# A minibinder for the strand and helix surface of a RelE/ParE toxin

The surface covered in this study joins a β-strand near the target's N terminus with parts of several helices and loops, and mixes nonpolar side chains with charged ones. It belongs to a type II toxin-antitoxin system RelE/ParE family toxin from Longimicrobium sp., and the binder is an 87-residue miniprotein. All structures and effects on binding are computed estimates, untested by experiment.

Target sequence: MDDSVKVLTSPWYMLELRALPRDHQDQIQRKLIAFAAKGWSAAMADQTVKHLQDGIYELRVLAHGPAFRLLFFVVPGRRPRLIVVTTCAAKSLTLKRRLLDAEIRRAKGRRTAWMENDKKDEEGTDER

Starting binder: SIESFFDRLRKLVSSKAKLEELTIKENEYGVYSLDVRFKRKNGEIEPIMLILHSPVPGGDFSNVPEEDIEADIRFFIKEIRRQLNRQ

This is the structural model for those sequences.
């Protein structure tokens, strides 16, 4: 059984991450590493990761004070399981549903752009 | 050995892409992060991270089949190429 998770960060996520204070960056990256070490089934079972909508998933990160959402999707057909982190967003207590819907729409758009680039690379990936 | 794996990864990546920096770190439980920085034509440094989970406890790669290592390397090279082609 292969419960392994490979994690790839996107340029959009990296820009959002790098805008945060260093302590928050470190805590967020530590949680991504912990997710990869825990594996998919355990992370889903203990709600470290949960499905939000249409193949967009959430990893929640509690920092000292603020909370963050990392949104990601699973690349179809890859083994071991590959996820791509599209979004790093601060969790807001006010207008929570409206902000989450916007974050999900953004993640879906980023997924589309990423998948289109992945298709182009597959067409050009005959290995030498 | 884990050092041998890292050396092979560096050589293969360097042969396929021009990198500003490649840093490979072992984290807890044999989980590795590969931080890659390359310079785009506009001068911006583009960081990308790949996190790999060791298939063995404790991060010992001595018994990892060569084909699994090669598959991870091909995946990483593919992603570097994708980032190099974005402008």
């Amino acid at each position: 059984m292969d419960d392994s998770v490979k994690v790839l960060t996107s340029p959009w996520y990296m820009l959002e991450l790098r805008a945060l204070p260093r302590d928050h960056q470190d805590q967020i990256q530590r949680k991504l590493i912990a997710f990869a070490a825990k594996g998919w089934s355990a992370a889903m079972a203990d709600q470290t990761v949960k499905h939000l909508q249409d193949g967009i998933y959430e990893l929640r990160v509690l920092a000292h004070g603020p909370a963050f959402r990392l949104l990601f999707f699973v690349v179809p057909g890859r083994r071991p399981r590959l996820i791509v982190v599209t979004t790093c967003a601060a969790k807001s207590l006010t207008l929570k549903r409206r902000l989450l819907d916007a974050e999900i729409r953004r993640a879906k758009g980023r997924r589309t752009a990423w998948m289109e680039n992945d298709k182009k690379d597959e067409e050009g990936t005959d290995e030498r | 050995s884990i050092e041998s794996f890292f050396d092979r990864l560096r050589k293969l990546v360097s042969s396929k892409a021009k990198l500003e920096e490649l840093t490979i770190k072992e984290n807890e439980y044999g989980v590795y992060s590969l931080d890659v920085r390359f310079k785009r034509k506009n001068g911006e440094i583009e960081p990308i991270m790949l996190i790999l989970h060791s298939p063995v406890p404790g991060g010992d790669f001595s018994n990892v089949p060569e084909e699994d290592i090669e598959a991870d390397i091909r995946f990483f090279i593919k992603e570097i190429r994708r980032q190099l082609n974005r402008q």

Each round makes replacements in the baseline, the best design up to that point. Residues belong to the binder unless marked as the target's.

## 1. I51P and K78R

I51P lies in the third strand and K78R in the second helix. The starting design has no dependable placement on the target, so neither old residue has assignable contacts. The variant seems, by prediction, to bind less strongly and is set aside. Its placement is also uncertain; proline suits strands poorly, but contacts cannot establish the cause.

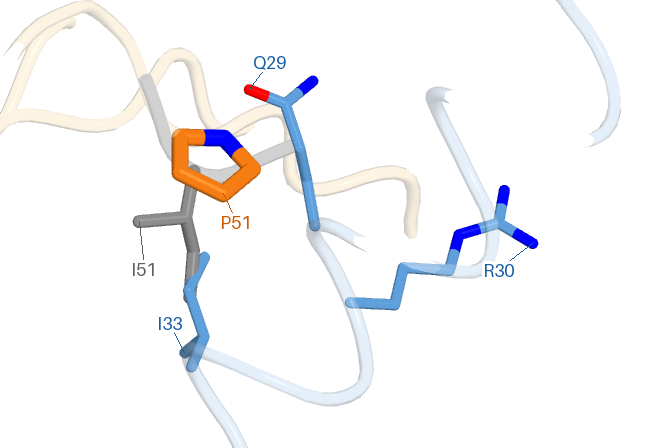
I51P near target Q29, R30 and I33, with the old binder overlaid on the new pose, the old side chain gray, the new orange and target residues blue. Dashes in these pictures mark polar contacts in a single prediction; a bond that most other predictions lack is treated as absent in the text.

## 2. I48L and H53A

Both positions lie in the third strand, still without defined partners. When I48L and H53A are introduced, predicted binding improves greatly, and the variant becomes the baseline. A definite pose emerges, with L48 against target L8 and A53 against target A36. Leucine's shape and alanine's small size may let the strand settle closely, though their contributions cannot be separated.

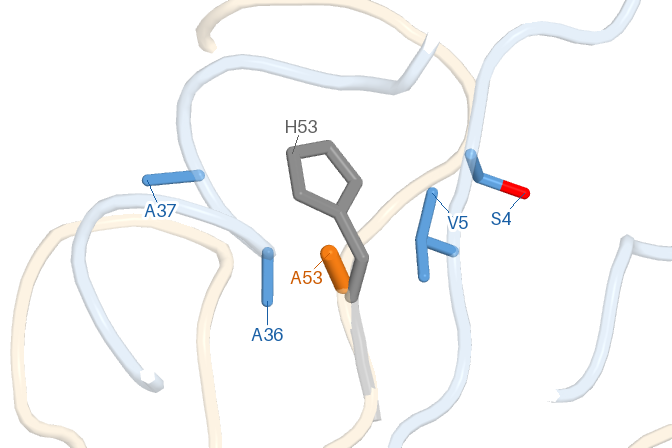
H53A with target S4, V5, A36 and A37.

## 3. N27F and R82K

N27, in the first strand, touches target I33. R82, in the second helix, meets target N117 and forms a salt bridge with target D121. For the N27F/R82K variant, computed binding is stronger, and both replacements are kept. F27 offers target I33 a nonpolar ring, while K82 lies against target D118 and D121, pairing its charge with the former. E46 also reaches target P11. Either better nonpolar matching or the relocated salt bridge could explain the gain.

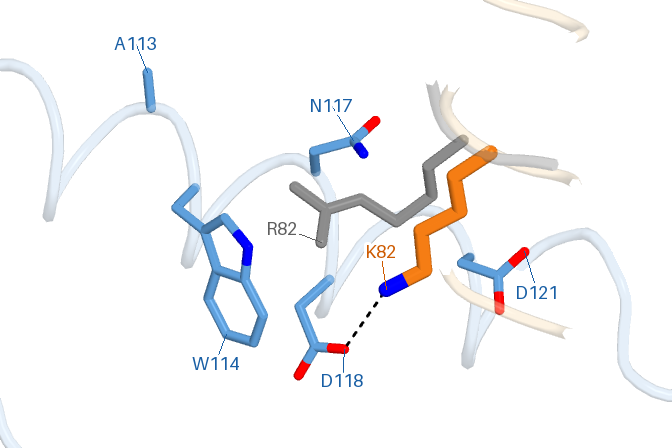
R82K with target A113, W114, N117, D118 and D121.

## 4. L50F and F76Y

L50 in the third strand and F76 in the second helix both contact target L8. The L50F/F76Y variant appears in the models to bind far less strongly and is dropped. No reliable pose remains. A larger ring or an added hydroxyl may disturb the nonpolar cluster around that leucine.

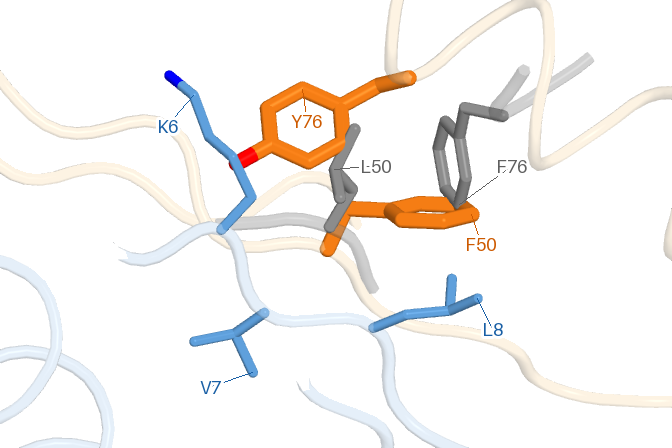
L50F and F76Y with target K6, V7 and L8.

## 5. Y32I and I77R

Neither Y32, in the second strand, nor I77, in the second helix, touches the target consistently. With Y32I and I77R, predicted binding improves, and both carry forward. The new residues also stay off the target, but R81 gains a salt bridge to target D121 and a hydrogen bond to target T125, and K82 gains a backbone hydrogen bond with target N117. The benefit is presumably indirect, perhaps an adjustment of the helix.

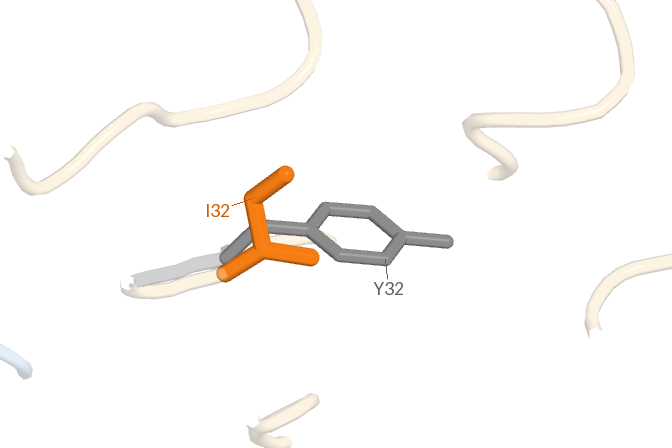
Y32I, with no target residue close enough to draw.

## 6. F6L and I24Y

F6L and I24Y alter first-helix and first-strand residues without persistent target contacts. Here, modelled binding is far weaker, so the baseline stands. Both positions remain away from the target. A53 and F75 gain contact with target A36 and L8 respectively, but the polar links just acquired by R81 and K82 disappear. Altered packing within the binder may be responsible.

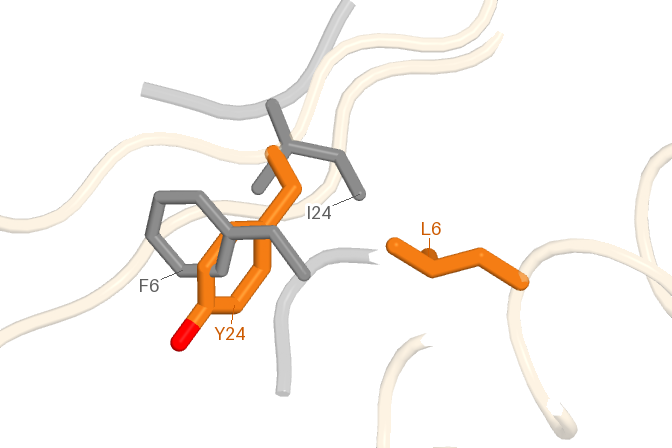
F6L and I24Y, with the old binder overlaid on the new pose and no target residue near enough to show.

## 7. I51F and F76Y

I51 forms a backbone hydrogen bond with target V7 and nestles among target V7, L32 and I33; F76 currently has no lasting contact. The I51F/F76Y variant is predicted to bind far less strongly and is discarded. Its pose becomes indeterminate. Phenylalanine may overfill the site, but F76Y also accompanied the collapse in round 4 and could account for both.

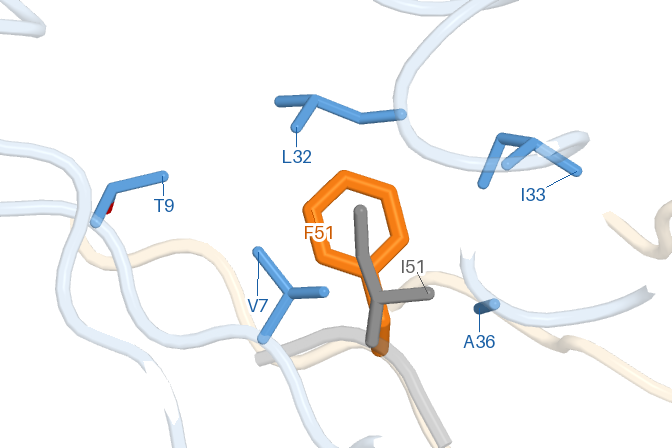
I51F with target V7, T9, L32, I33 and A36, the variant overlaid on the earlier pose.

## 8. F75R and N85R

In the second helix, F75 rests against target R78 and L82, and N85 grazes target D121. Introducing F75R and N85R greatly weakens predicted binding, and neither is kept. R85 forms a salt bridge with target D121, but R81 loses its own, and E46 and L48 leave target P11 and L8. R75 sits near the positive target K6 and R78, making repulsion a plausible cause.

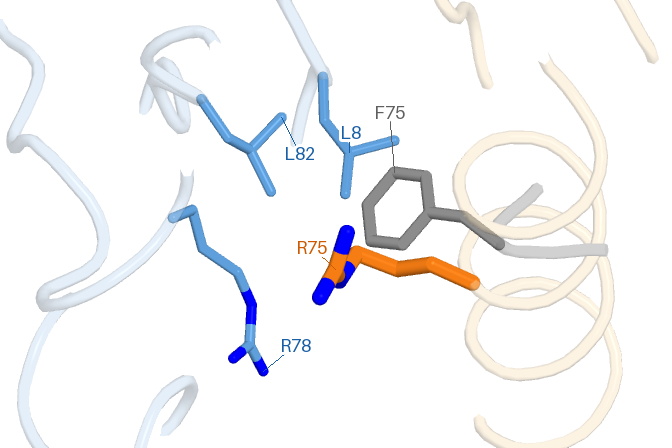
F75R with target L8, R78 and L82.

## 9. F27M and A53W

F27 contacts target I33, while A53 now only brushes target A36. For F27M with A53W, computed binding is far weaker, and the baseline is retained. M27 still meets target I33, but W53 lies against target K6 and the binder shifts. L50 takes over M49's backbone pairing with target T9, and L48 leaves target L8. The bulky tryptophan probably pushes the strand out of register.

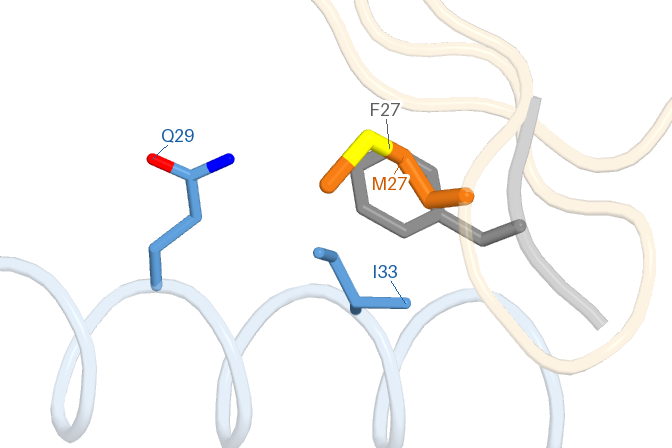
F27M with target Q29 and I33.

## 10. F27S and A53F

F27S and A53F revisit the same residues, facing target I33 and A36. This variant seems to bind far less strongly in the models and is rejected. S27 scarcely reaches target I33, F53 meets target K6, and the binder again moves, losing M49's backbone pairing with target T9. The recurrence suggests that position 53 lacks room for a ring, although both rounds also remove F27.

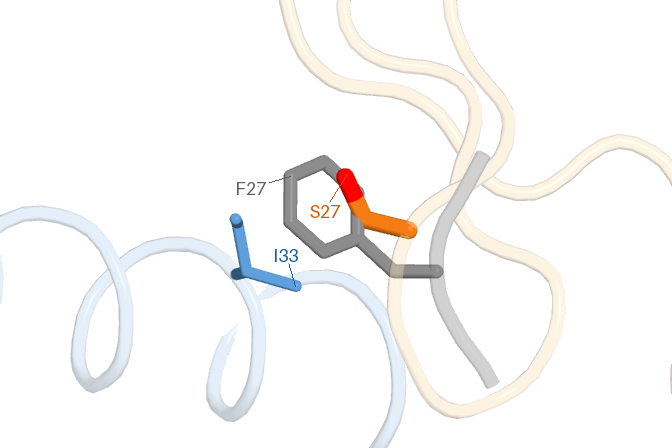
F27S with target I33.

## 11. M49H and K82Y

M49 hydrogen-bonds through its backbone to target T9, while K82 engages target N117, D118 and D121. When M49H and K82Y are introduced, predicted binding falls sharply, leaving the baseline in place. The models give no trustworthy arrangement. Tyrosine cannot supply lysine's salt bridge, and histidine may fit the paired strands less readily than flexible methionine.

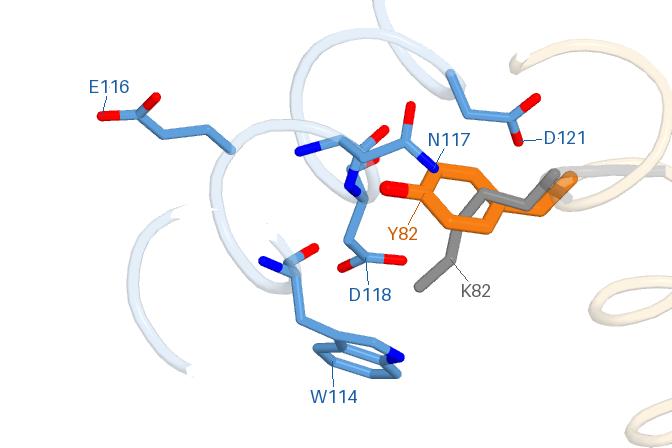
K82Y with target W114, E116, N117, D118 and D121, the variant overlaid on the earlier pose.

## 12. I51L and K82F

I51 occupies the patch formed by target V7, L32 and I33, and K82 pairs with target D118. The I51L/K82F variant has far weaker computed binding and is abandoned. Again there is no settled pose. Loss of the positive charge is a shared suspect with round 11, although leucine also lacks the β-branching that suits isoleucine to a strand.

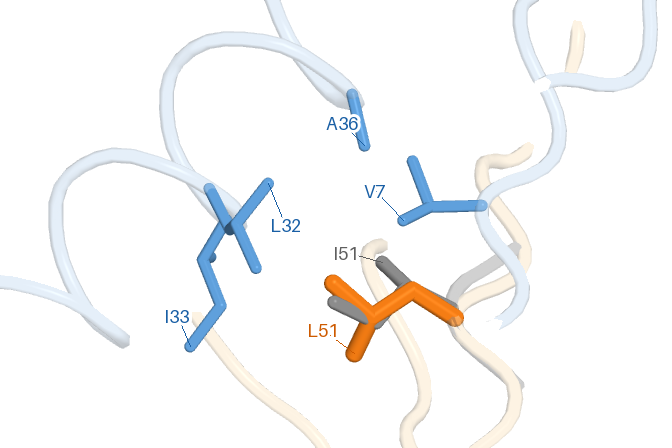
I51L with target V7, L32, I33 and A36.

## 13. E46P and L48G

Along the third strand, E46 touches target P11 and L48 touches target L8. The E46P/L48G variant is expected to bind far less strongly and is not retained. P46 has no stable partner, and G48 only skims target M14. The binder slides, breaking the backbone bonds from M49 and I51 to target T9 and V7, with L50 pairing to target T9 instead. Both new residues favor strands poorly, and glycine removes a likely nonpolar anchor.

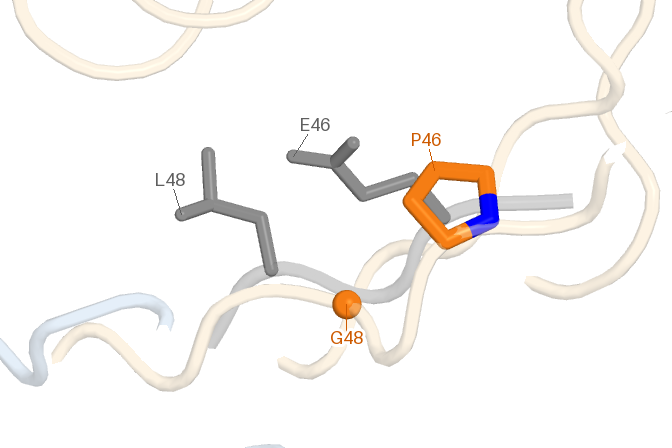
L48G and E46P, with the old binder overlaid on the new pose and no target residue within drawing range.

## 14. M49E and L52G

M49 pairs with target T9, and L52, farther along the strand, lies against target K6. With M49E and L52G, modelled binding is greatly weakened, so neither carries forward. The binder has no clear placement. Glutamate may put charge in a sheltered position, while glycine removes side-chain contact and may loosen the strand.

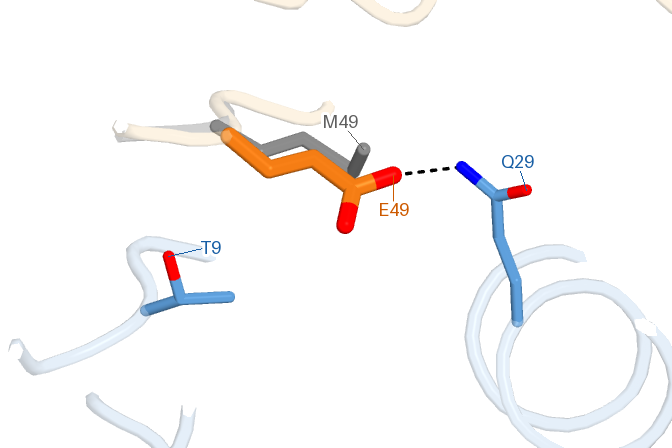
M49E with target T9 and Q29.

## 15. E79L and N85Y

In the second helix, E79 contacts target L8 and N85 lightly meets target D121. For E79L with N85Y, predicted binding is weaker, and the baseline holds. L79 preserves the contact, while Y85 makes none consistently. R81 loses its links to target D121 and T125, and K82 its bond to target N117. These polar losses may outweigh any benefit from a more hydrophobic position 79.

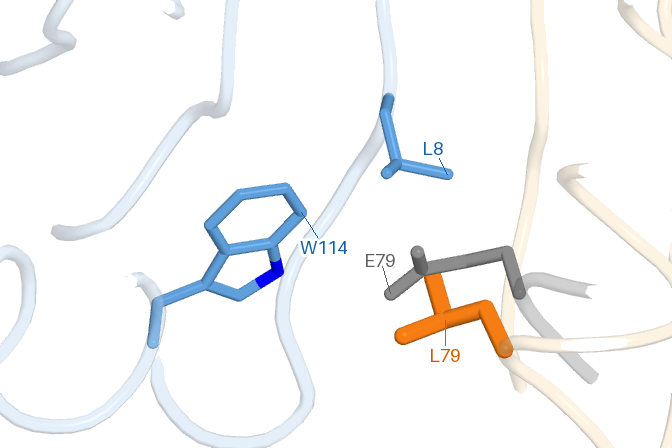
E79L with target L8 and W114.

## 16. A53T and F75V

A53 lies at the margin of target A36, and F75 leans on target R78 and L82. The A53T/F75V variant is predicted to bind about as strongly as the baseline, which stays. T53 meets target A36 more fully, whereas V75 hardly reaches its partners. K78 gains a salt bridge to target D118, but K82 loses its bond to target N117. Gains and losses may cancel, and a modest side chain appears acceptable at 53.

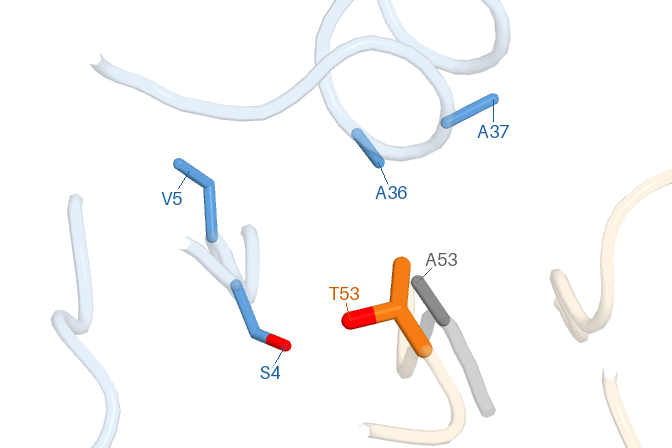
A53T with target S4, V5, A36 and A37.

## 17. E46V and Q83E

E46 in the third strand and Q83 in the second helix both contact target P11. Introducing E46V and Q83E improves predicted binding, giving a new baseline. Both new residues keep that contact. P47, L48 and M49 gain contacts with target L15, P11 and M14 respectively, although some others lapse, including R81's bond to target T125. Nonpolar, strand-favoring valine may seat this segment better, but E83 could also contribute.

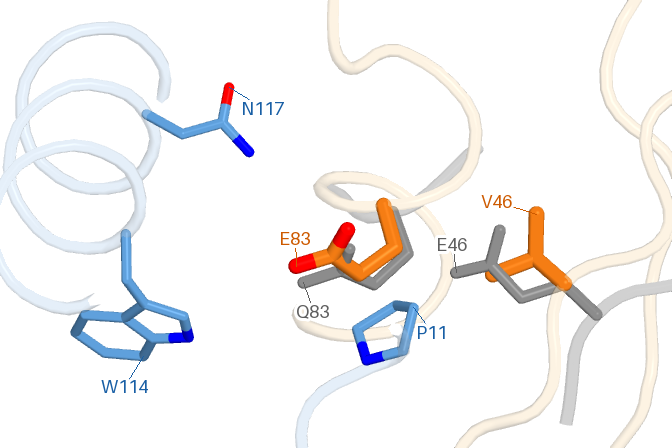
Q83E and E46V with target P11, W114 and N117.

## 18. F5E and P65D

F5, in the first helix, and P65, in a loop, make no sustained target contact. Computed binding of the F5E/P65D variant is weaker, and it is set aside. Neither acid engages the target, yet M49 leaves target M14, K82 loses its bond to target N117, and R86 leaves target W12. Local contacts do not explain this; the binder's fold may be perturbed.

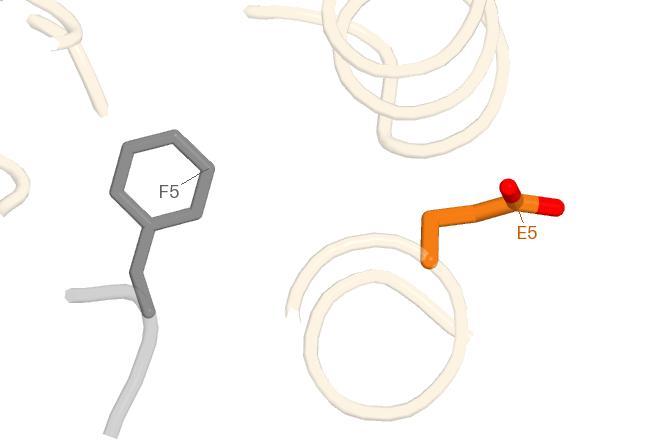
F5E, with the old binder overlaid on the new pose and no target residue nearby to draw.

## The resulting design

The best design comes from round 17 and carries N27F, Y32I, E46V, I48L, H53A, I77R, R82K and Q83E. It has a well-defined modelled interface and is predicted to bind far more strongly than the start.

Final binder: SIESFFDRLRKLVSSKAKLEELTIKEFEYGVISLDVRFKRKNGEIVPLMLILASPVPGGDFSNVPEEDIEADIRFFRKEIRKELNRQ

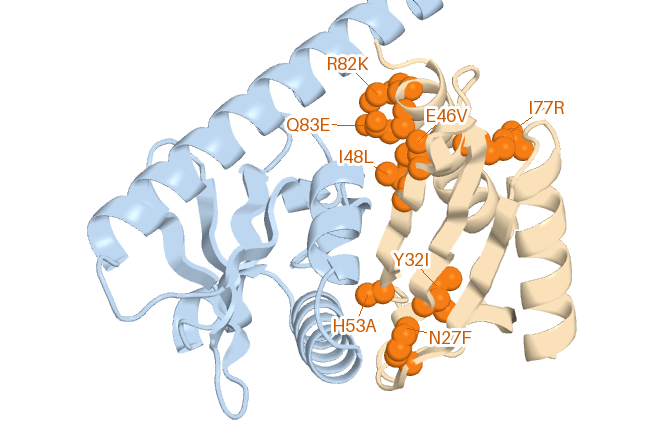
The whole final complex, with the target pale blue, the binder pale orange and side chains that differ from the start as orange spheres.

## What the target asks of a binder

The predictions favor a strand held in register, with the backbones of M49 and I51 bonded to target T9 and V7. Nonpolar side chains surround this pairing: L48, L50 and F76 at target L8; I51 among target V7, L32 and I33; F27 and V31 at target I33; and V46, P47 and M49 across target P11, M14 and L15. Position 53 appears best kept small.

Around this center, the models favor complementary charges: K82 and R81 opposite target D118 and D121, and D72 and D35 opposite target K6 and R18.

Since replacements come in pairs, individual cautions remain inferences. The predictions disfavor rings at 53 or 82, tyrosine at 76, positive charge at 75, and glycine or proline substitutions in the pairing strand. They also favor care with hydrophobic residues away from the interface, such as F5, F6 and I24, which may support the fold that presents these contacts.